The target is the DNA mismatch endonuclease Vsr from Pseudomonadota.

Target sequence: MADTVSKETRSRIMAAVRGRNTQPELSLRSYLHRAGFRYRLHDKKLPGRPDLVFPKYGAVIFVNGCFWHGHDCTRFSWPKTREAFWCEKILGNKNRDARNHMELLLAGWRVAIVWGCSLQGKTSLGIDTVASECVRWLGSTEQTLSIFGSGTRAGGR

Starting minibinder sequence: NEEEEKKARVIDELVDRFGENYDNLPSELQDEFLSLKHAGDEKAIDQFMFDVLDVIDPKFSKRERRRLQ

The predicted pose of the binder on its target:
Amino acid sequence: MADTVSKETRSRIMAAVRGRNTQPELSLRSYLHRAGFRYRLHDKKLPGRPDLVFPKYGAVIFVNGCFWHGHDCTRFSWPKTREAFWCEKILGNKNRDARNHMELLLAGWRVAIVWGCSLQGKTSLGIDTVASECVRWLGSTEQTLSIFGSGTRAGGR
Amino acid sequence: NEEEEKKARVIDELVDRFGENYDNLPSELQDEFLSLKHAGDEKAIDQFMFDVLDVIDPKFSKRERRRLQ
């Protein structure tokens, strides 16, 4: 069994992962904190353990990776191997997400989803744009928000 | 058989643990994973997930690699 992972590939993985706390979720958190918003992280008592919880605003924000949550955008595609296995994993995640969001809404929480495609890659809107929309929404009475990258389906979620 | 079932359980756990961290991977690594999925090479996909977990959850990764031996 040949090891096809090059030293360069492994070093790149190690370097990228060492910086993981500077990733999209952390960037959003930092922006909102500097803008004066205070939040709790990953509240285990709430359905789905939302990434950011804003009790003052009765709101939660999920930062979702597009592949893992099956977002219909350019960053998602079905794997070409183990298709049944991946279908079960991804659809299970989507169903759990829907259930958790419904439970939060029924409990009086407002729910936002920030999709990874809005924060990373060629479809990124940039942190300033995403964070500004979160700020606007937090100050509103809108029950839900979905922020996704450029080039996703029009009127999409 | 028993060996195939054990491998399936290890892969299932590997995917779950990798997925728990996927949202926080930088776009470069997410794009690499996407590329591997398009290529359809199961061994390369598994190796990539292990390589990432070796860094972010080394105790888990070492345990699961041992179960495959």
């Amino acid at each position: 069994m040949a090891d096809t992972v090059s030293k360069e590939t492994r070093s790149r993985i190690m370097a990228a992962v060492r910086g993981r706390n500077t990733q999209p979720e952390l960037s959003l958190r930092s922006y909102l904190h500097r803008a004066g918003f205070r939040y709790r992280l990953h509240d285990k008592k709430l359905p789905g353990r939302p990434d950011l919880v804003f009790p003052k605003y009765g709101a939660v924000i999920f930062v979702n990776g597009c592949f893992w949550h099956g977002h219909d955008c350019t960053r998602f595609s079905w794997p070409k191997t183990r298709e049944a296995f991946w279908c079960e994993k991804i659809l299970g995640n989507k169903n759990r997400d829907a259930r958790n969001h419904m439970e939060l809404l029924l409990a009086g929480w407002r729910v936002a989803i920030v999709w990874g495609c809005s924060l990373q890659g060629k479809t990124s809107l940039g942190i300033d744009t995403v964070a500004s929309e979160c700020v606007r929404w937090l100050g509103s009475t809108e029950q839900t928000l979905s922020i996704f990258g450029s080039g996703t389906r029009a009127g999409g979620r | 058989n028993e060996e195939e079932e054990k491998k399936a359980r290890v892969i299932d756990e590997l995917v779950d643990r990798f997925g728990e961290n996927y949202d926080n991977l930088p776009s470069e690594l997410q794009d690499e994973f996407l590329s591997l999925k398009h290529a359809g090479d199961e061994k390369a996909i598994d190796q990539f997930m292990f390589d990432v977990l070796d860094v972010i959850d080394p105790k888990f990764s070492k345990r699961e690699r041992r179960r495959l031996q």

All structures and outcomes here are computed predictions, not assay measurements.

Next to the starting sequence, the D16E/D54V candidate is predicted to bind the target worse. In binder helix 1, E16 preserves the salt bridge to target K89. In helix 3, V54 gives up a salt bridge to target R10 and meets target V5 instead, while binder H38 loses its hydrogen bond to target S77. The missing charge pair is a plausible cost, but the substitutions are not tested separately.

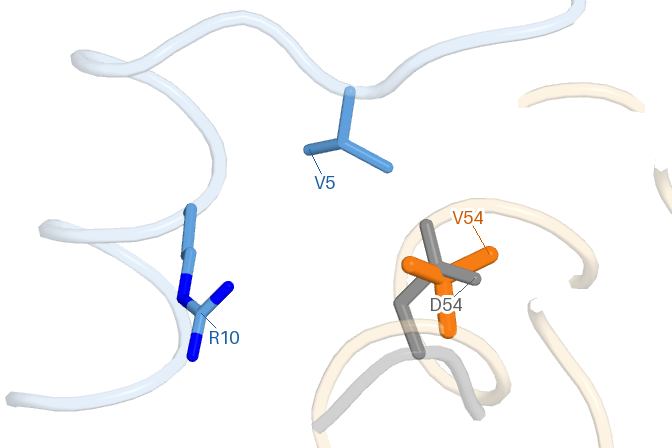
Binder substitution D54V near target V5 and R10, with the old side chain in gray, the new one in orange and target residues in blue. In every panel, a dashed line is a polar contact in that particular model; the discussion ignores those that don't recur across predictions.

According to the prediction, the Y22Q/S27D/D46E candidate binds far worse than the parent sequence. In the parent, binder Y22 lies against target F67 and W68, binder S27 contacts target Q120, and binder D46 pairs with target R82. The candidate cannot be placed reliably on the target, so its contacts are unknown. Removing a ring from an aromatic patch may contribute.

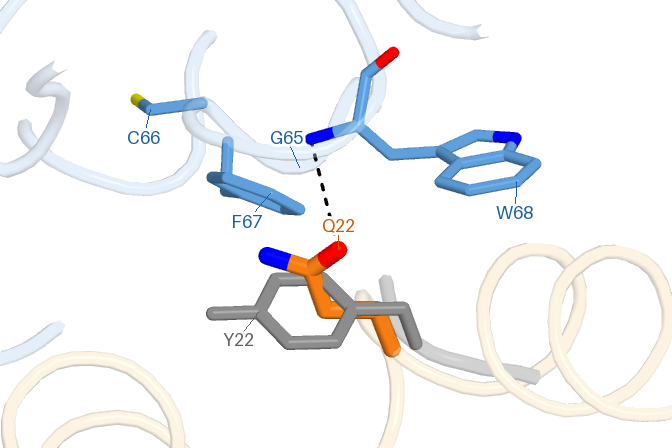
Binder substitution Y22Q with target G65, C66, F67 and W68.

If the binder undergoes E42A, its complex is expected to form about as readily as that of the parent sequence. Binder E42, in helix 3, contacts target T81 and forms a salt bridge with target R82; alanine keeps only a nonpolar contact with R82. This glutamate therefore seems to bring little net benefit. The parent is retained.

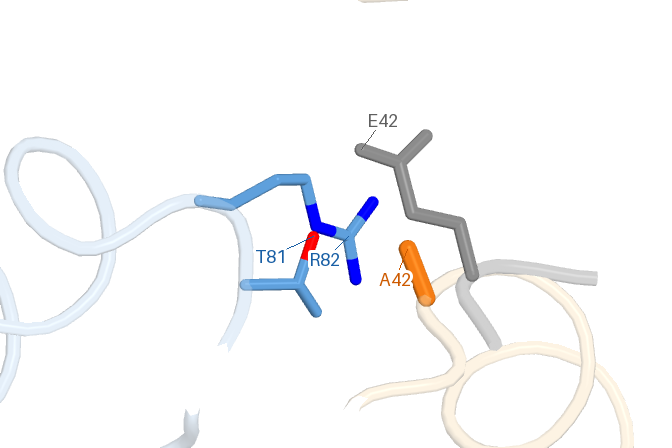
Binder substitution E42A with target T81 and R82.

Compared with the parent sequence, the G19S/E42Q candidate has far worse predicted binding. In binder helix 1, S19 presses against target W68, which glycine only grazes, and nearby binder Y22 loses contact with target F67. Binder Q42 trades the salt bridge to target R82 for a hydrogen bond to target T81. Since alanine loses that bridge harmlessly, crowding near W68 is a possible cause, though it is not isolated.

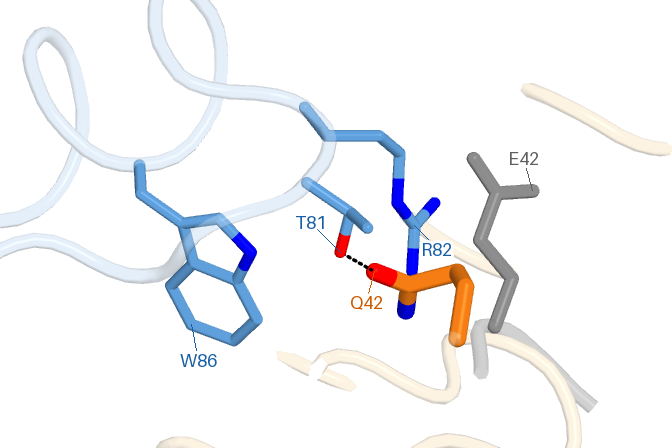
Binder substitution E42Q with target T81, R82 and W86.

The prediction has the F33M/E42M candidate binding worse than the parent sequence. Binder F33, in helix 2, rests against target F67 and W86, whereas methionine scarcely reaches W86. Binder M42 touches target R82 without pairing charges, and binder V15 loses contact with target W68 and K89. A flexible chain may fill this aromatic site less well than a ring, although either substitution could be responsible.

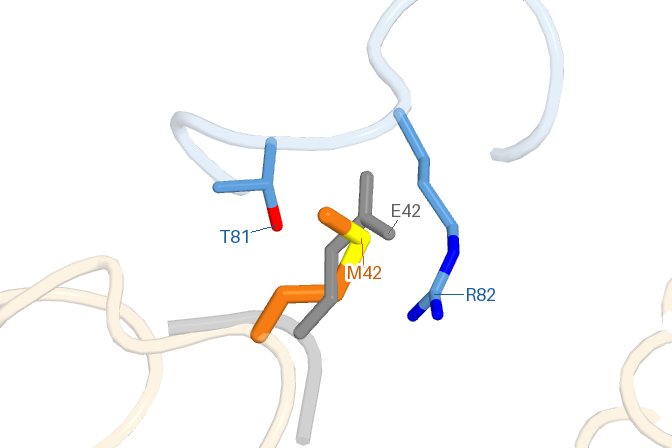
Binder substitution E42M with target T81 and R82.

With E42Y, the complex is predicted to form less readily than with the parent sequence. Tyrosine still contacts target T81 and R82 but makes no salt bridge. Alanine also lacks the charge and is tolerated, which suggests that the bulk of the ring suits this target loop poorly.

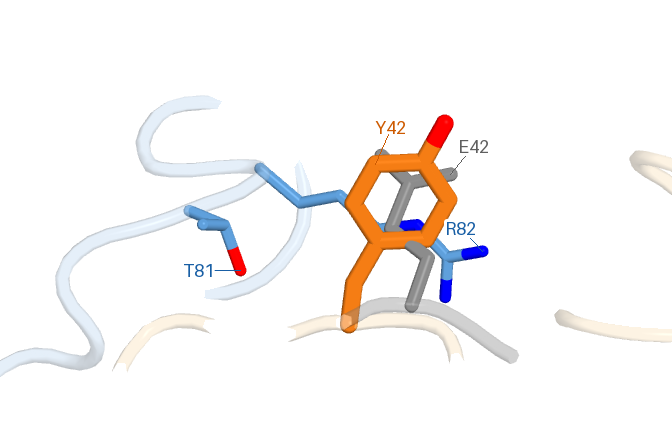
Binder substitution E42Y beside target T81 and R82.

Next to the parent sequence, the V55I candidate binds worse in the prediction. Binder V55, in helix 3, contacts target M14, and isoleucine extends to I13 and V17 on the same target helix. The wider hydrophobic contact does not explain the decline.

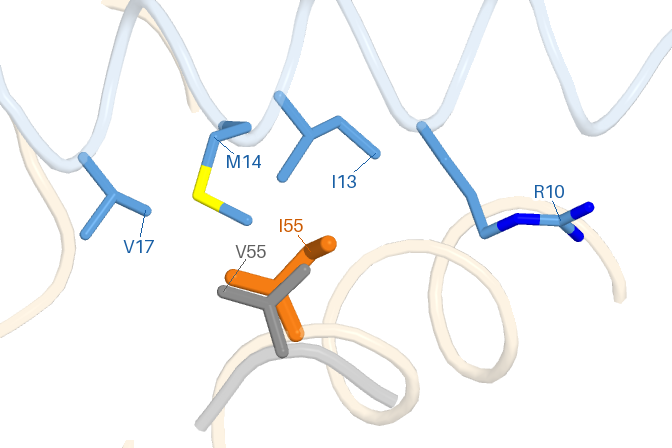
Binder substitution V55I with target R10, I13, M14 and V17.

According to the prediction, the V55E candidate binds better than the parent sequence. Glutamate keeps the contact with target M14, adds target V17 and forms a salt bridge with target R18. Its methylene groups can cover the hydrophobic helix face while its carboxylate reaches the arginine, which probably distinguishes it from isoleucine. V55E is carried forward.

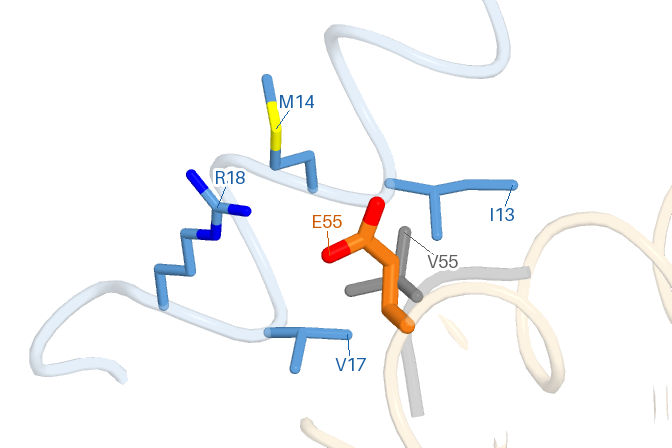
Binder substitution V55E with target I13, M14, V17 and R18.

If the new parent sequence undergoes E28F and E55Y, its complex is expected to form far less readily. In binder helix 2, F28 contacts target R12 and A16 but forfeits the glutamate's hydrogen bond to target N21. Binder Y55 lies against target I13 and M14 without the bridge to R18, and binder E32 loses its bridge to target R12. The new ring contacts apparently fail to compensate for these polar interactions.

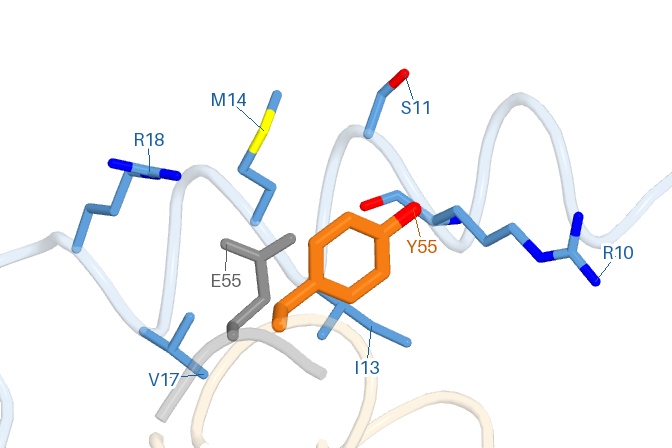
Binder substitution E55Y with target R10, S11, I13, M14, V17 and R18.

Relative to the parent sequence, the Y22W candidate is predicted to bind worse. Tyrosine spans target F67 and W68, whereas tryptophan contacts only W68, and the backbone of binder G19 loses its hydrogen bond to that residue. In this sequence, the larger ring may unsettle the fit of helix 1, even though binder F18 and F33 gain contact with target W68.

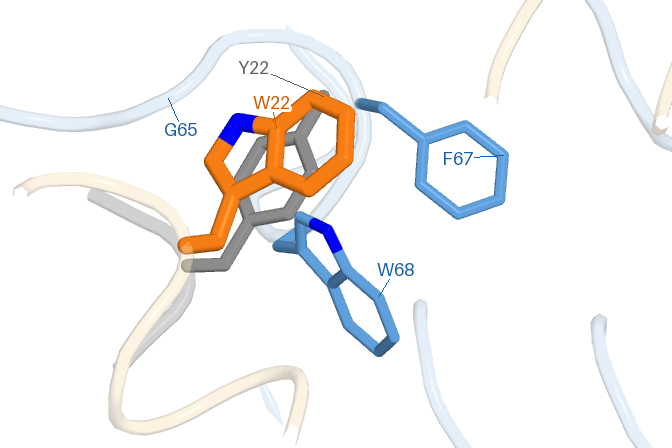
Binder substitution Y22W with target G65, F67 and W68.

As modelled, the G19H candidate binds worse than the parent sequence. Histidine rests against target W68 in place of glycine's backbone hydrogen bond. Binder Y22 loses target F67, and binder D23 loses both its contact with target N64 and its hydrogen bond to target H69. The added side chain seems to disturb these particular neighbours.

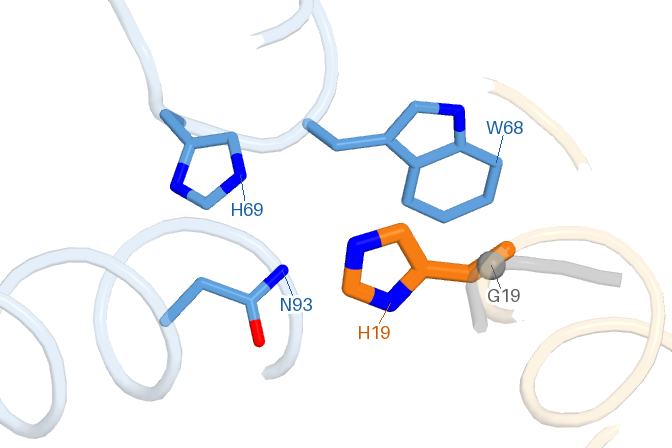
Binder substitution G19H with target W68, H69 and N93.

With D16Q, E42W and E55Q together, the complex is predicted to form far less readily than with the parent sequence. The substitutions remove the acidic partners of target K89, R82 and R18, respectively. No dependable model of the complex emerges, so lost charge pairing and added bulk at binder position 42 remain only possible explanations.

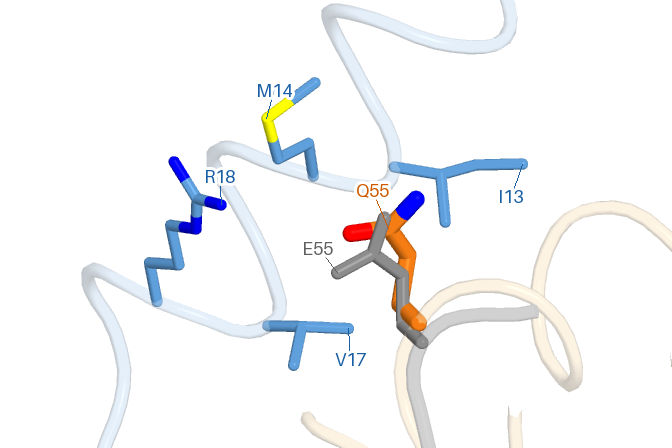
Binder substitution E55Q with target I13, M14, V17 and R18.

Next to the parent sequence, the N24S candidate shows worse computed binding. Binder N24, at the end of helix 1, makes a backbone hydrogen bond with target Q23, which serine only brushes. Binder E28 also loses its hydrogen bond to target N21, suggesting a looser fit along this stretch of the target.

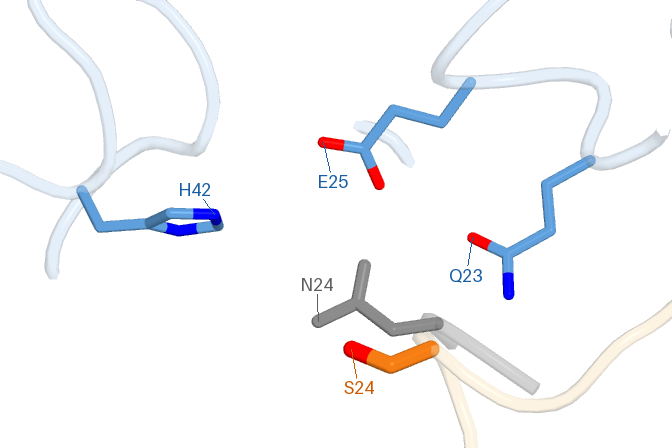
Binder substitution N24S with target Q23, E25 and H42.

According to the prediction, the E28I candidate binds far worse than the parent sequence. Binder E28 contacts target A16 and hydrogen-bonds to target N21, whereas isoleucine retains only a marginal contact with A16. A branched, nonpolar side chain probably lacks both the reach and the polar tip that suit this site.

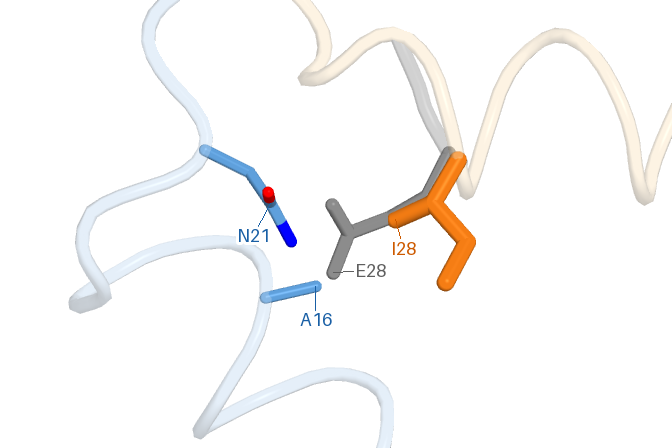
Binder substitution E28I with target A16 and N21.

If the binder undergoes N24S and K37M, its complex is expected to form more readily than that of the parent sequence. Binder S24 again makes little contact with target Q23. In helix 2, binder M37 keeps lysine's contacts with target F67 and P79 and adds target W86, although a backbone hydrogen bond to target K80 disappears. Because N24S alone is unfavorable in the same parent, the gain points to K37M, whose uncharged side chain plausibly suits this hydrophobic patch. Both substitutions are carried forward.

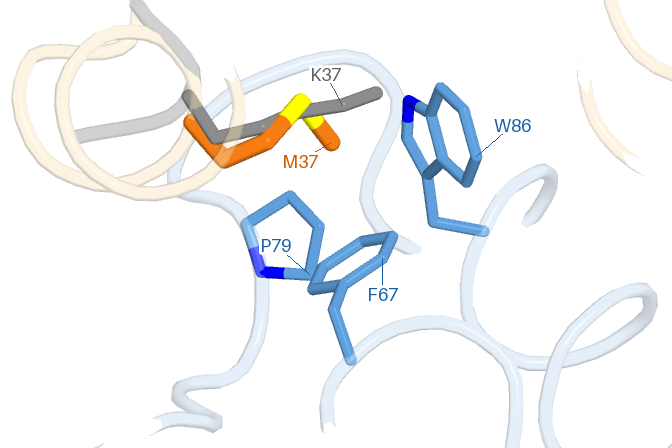
Binder substitution K37M with target F67, P79 and W86.

Compared with the updated parent sequence, the E42D candidate is predicted to bind better. Aspartate preserves the hydrogen bond to target T81 and the salt bridge to target R82, so the contacts alone do not explain the gain. A shorter side chain may make the same interactions while giving up less flexibility. E42D is carried forward.

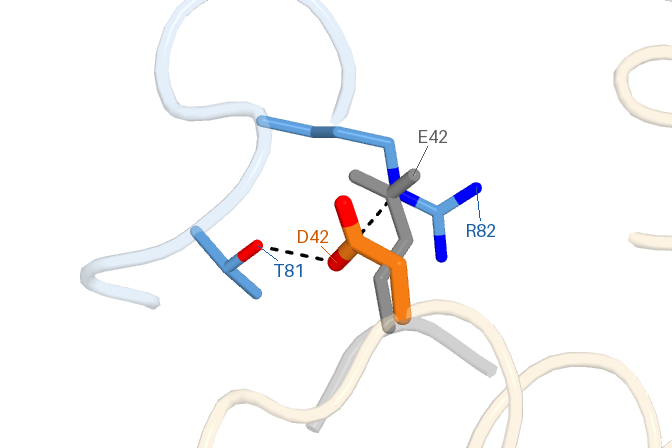
Binder substitution E42D with target T81 and R82.

In the prediction, the G19H/Y22W/D23N candidate binds better than the parent sequence. Binder H19 and W22 both lie against target W68, with position 22 giving up target G65 and F67. Binder D23 contacts target N64, G65 and H69, whereas N23 hydrogen-bonds to target E25 and the backbone of target V63. An amide can donate hydrogen bonds to an acid that would repel aspartate. G19H and Y22W are each unfavorable alone in an earlier parent, so D23N may help accommodate them, but its effect is not isolated. All three substitutions are kept.

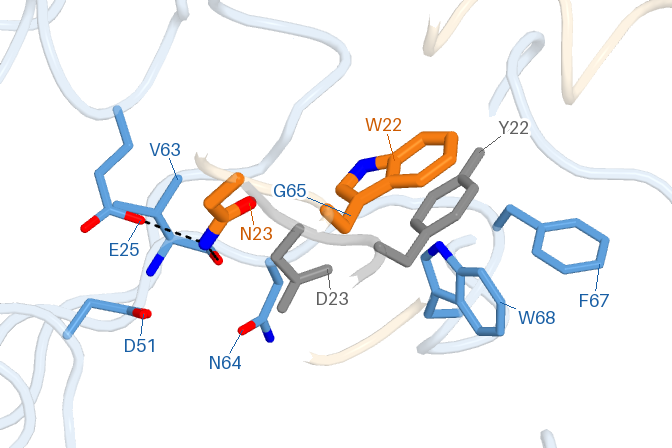
Binder substitutions D23N and Y22W with target E25, D51, V63, N64, G65, F67 and W68.

The best design overall carries G19H, Y22W, D23N, N24S, K37M, E42D and V55E. It is predicted to bind far better than the starting sequence, and its interface is modelled with confidence.

Final sequence: NEEEEKKARVIDELVDRFHENWNSLPSELQDEFLSLMHAGDDKAIDQFMFDVLDEIDPKFSKRERRRLQ

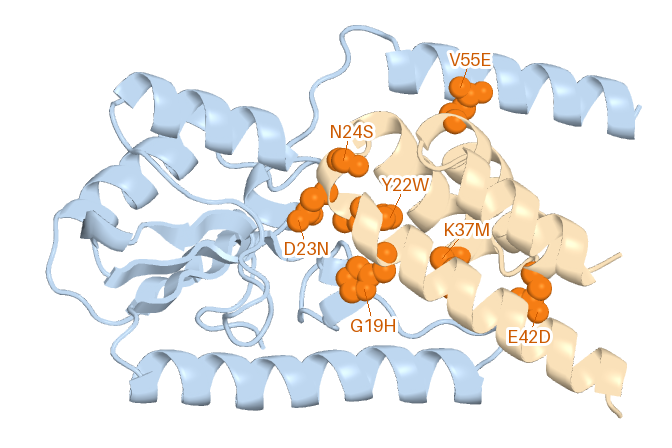
The final complex, with the target in pale blue, the binder in pale orange and side chains that differ from the start as orange spheres.

The predictions favor a binder that covers two hydrophobic surfaces of Vsr. Binder V15, F18, H19, W22, F33, L34 and M37 cover the patch around target F67, W68, P79 and W86, where methionine is preferred to lysine at position 37. Binder P26, L29, F48, V52 and I56 meet the target helix bearing I13, A16 and V17.

Around these surfaces, the predictions favor well-placed polar groups on the binder: glutamate at 55 for target R18, a short acid at 42 for target T81 and R82, and glutamate retained at 28. Binder N23, facing target E25, is favored as a set with H19 and W22. Further salt bridges, none tested alone, join binder D12 and D16 to target K89, and binder D31, E32 and D46 to target R75, R12 and R82, respectively. Changes to avoid in the binder are hydrophobic replacements at 28 or 55, bulky residues at 42, removal of several bridging acids at once, and G19H, Y22W or N24S in isolation.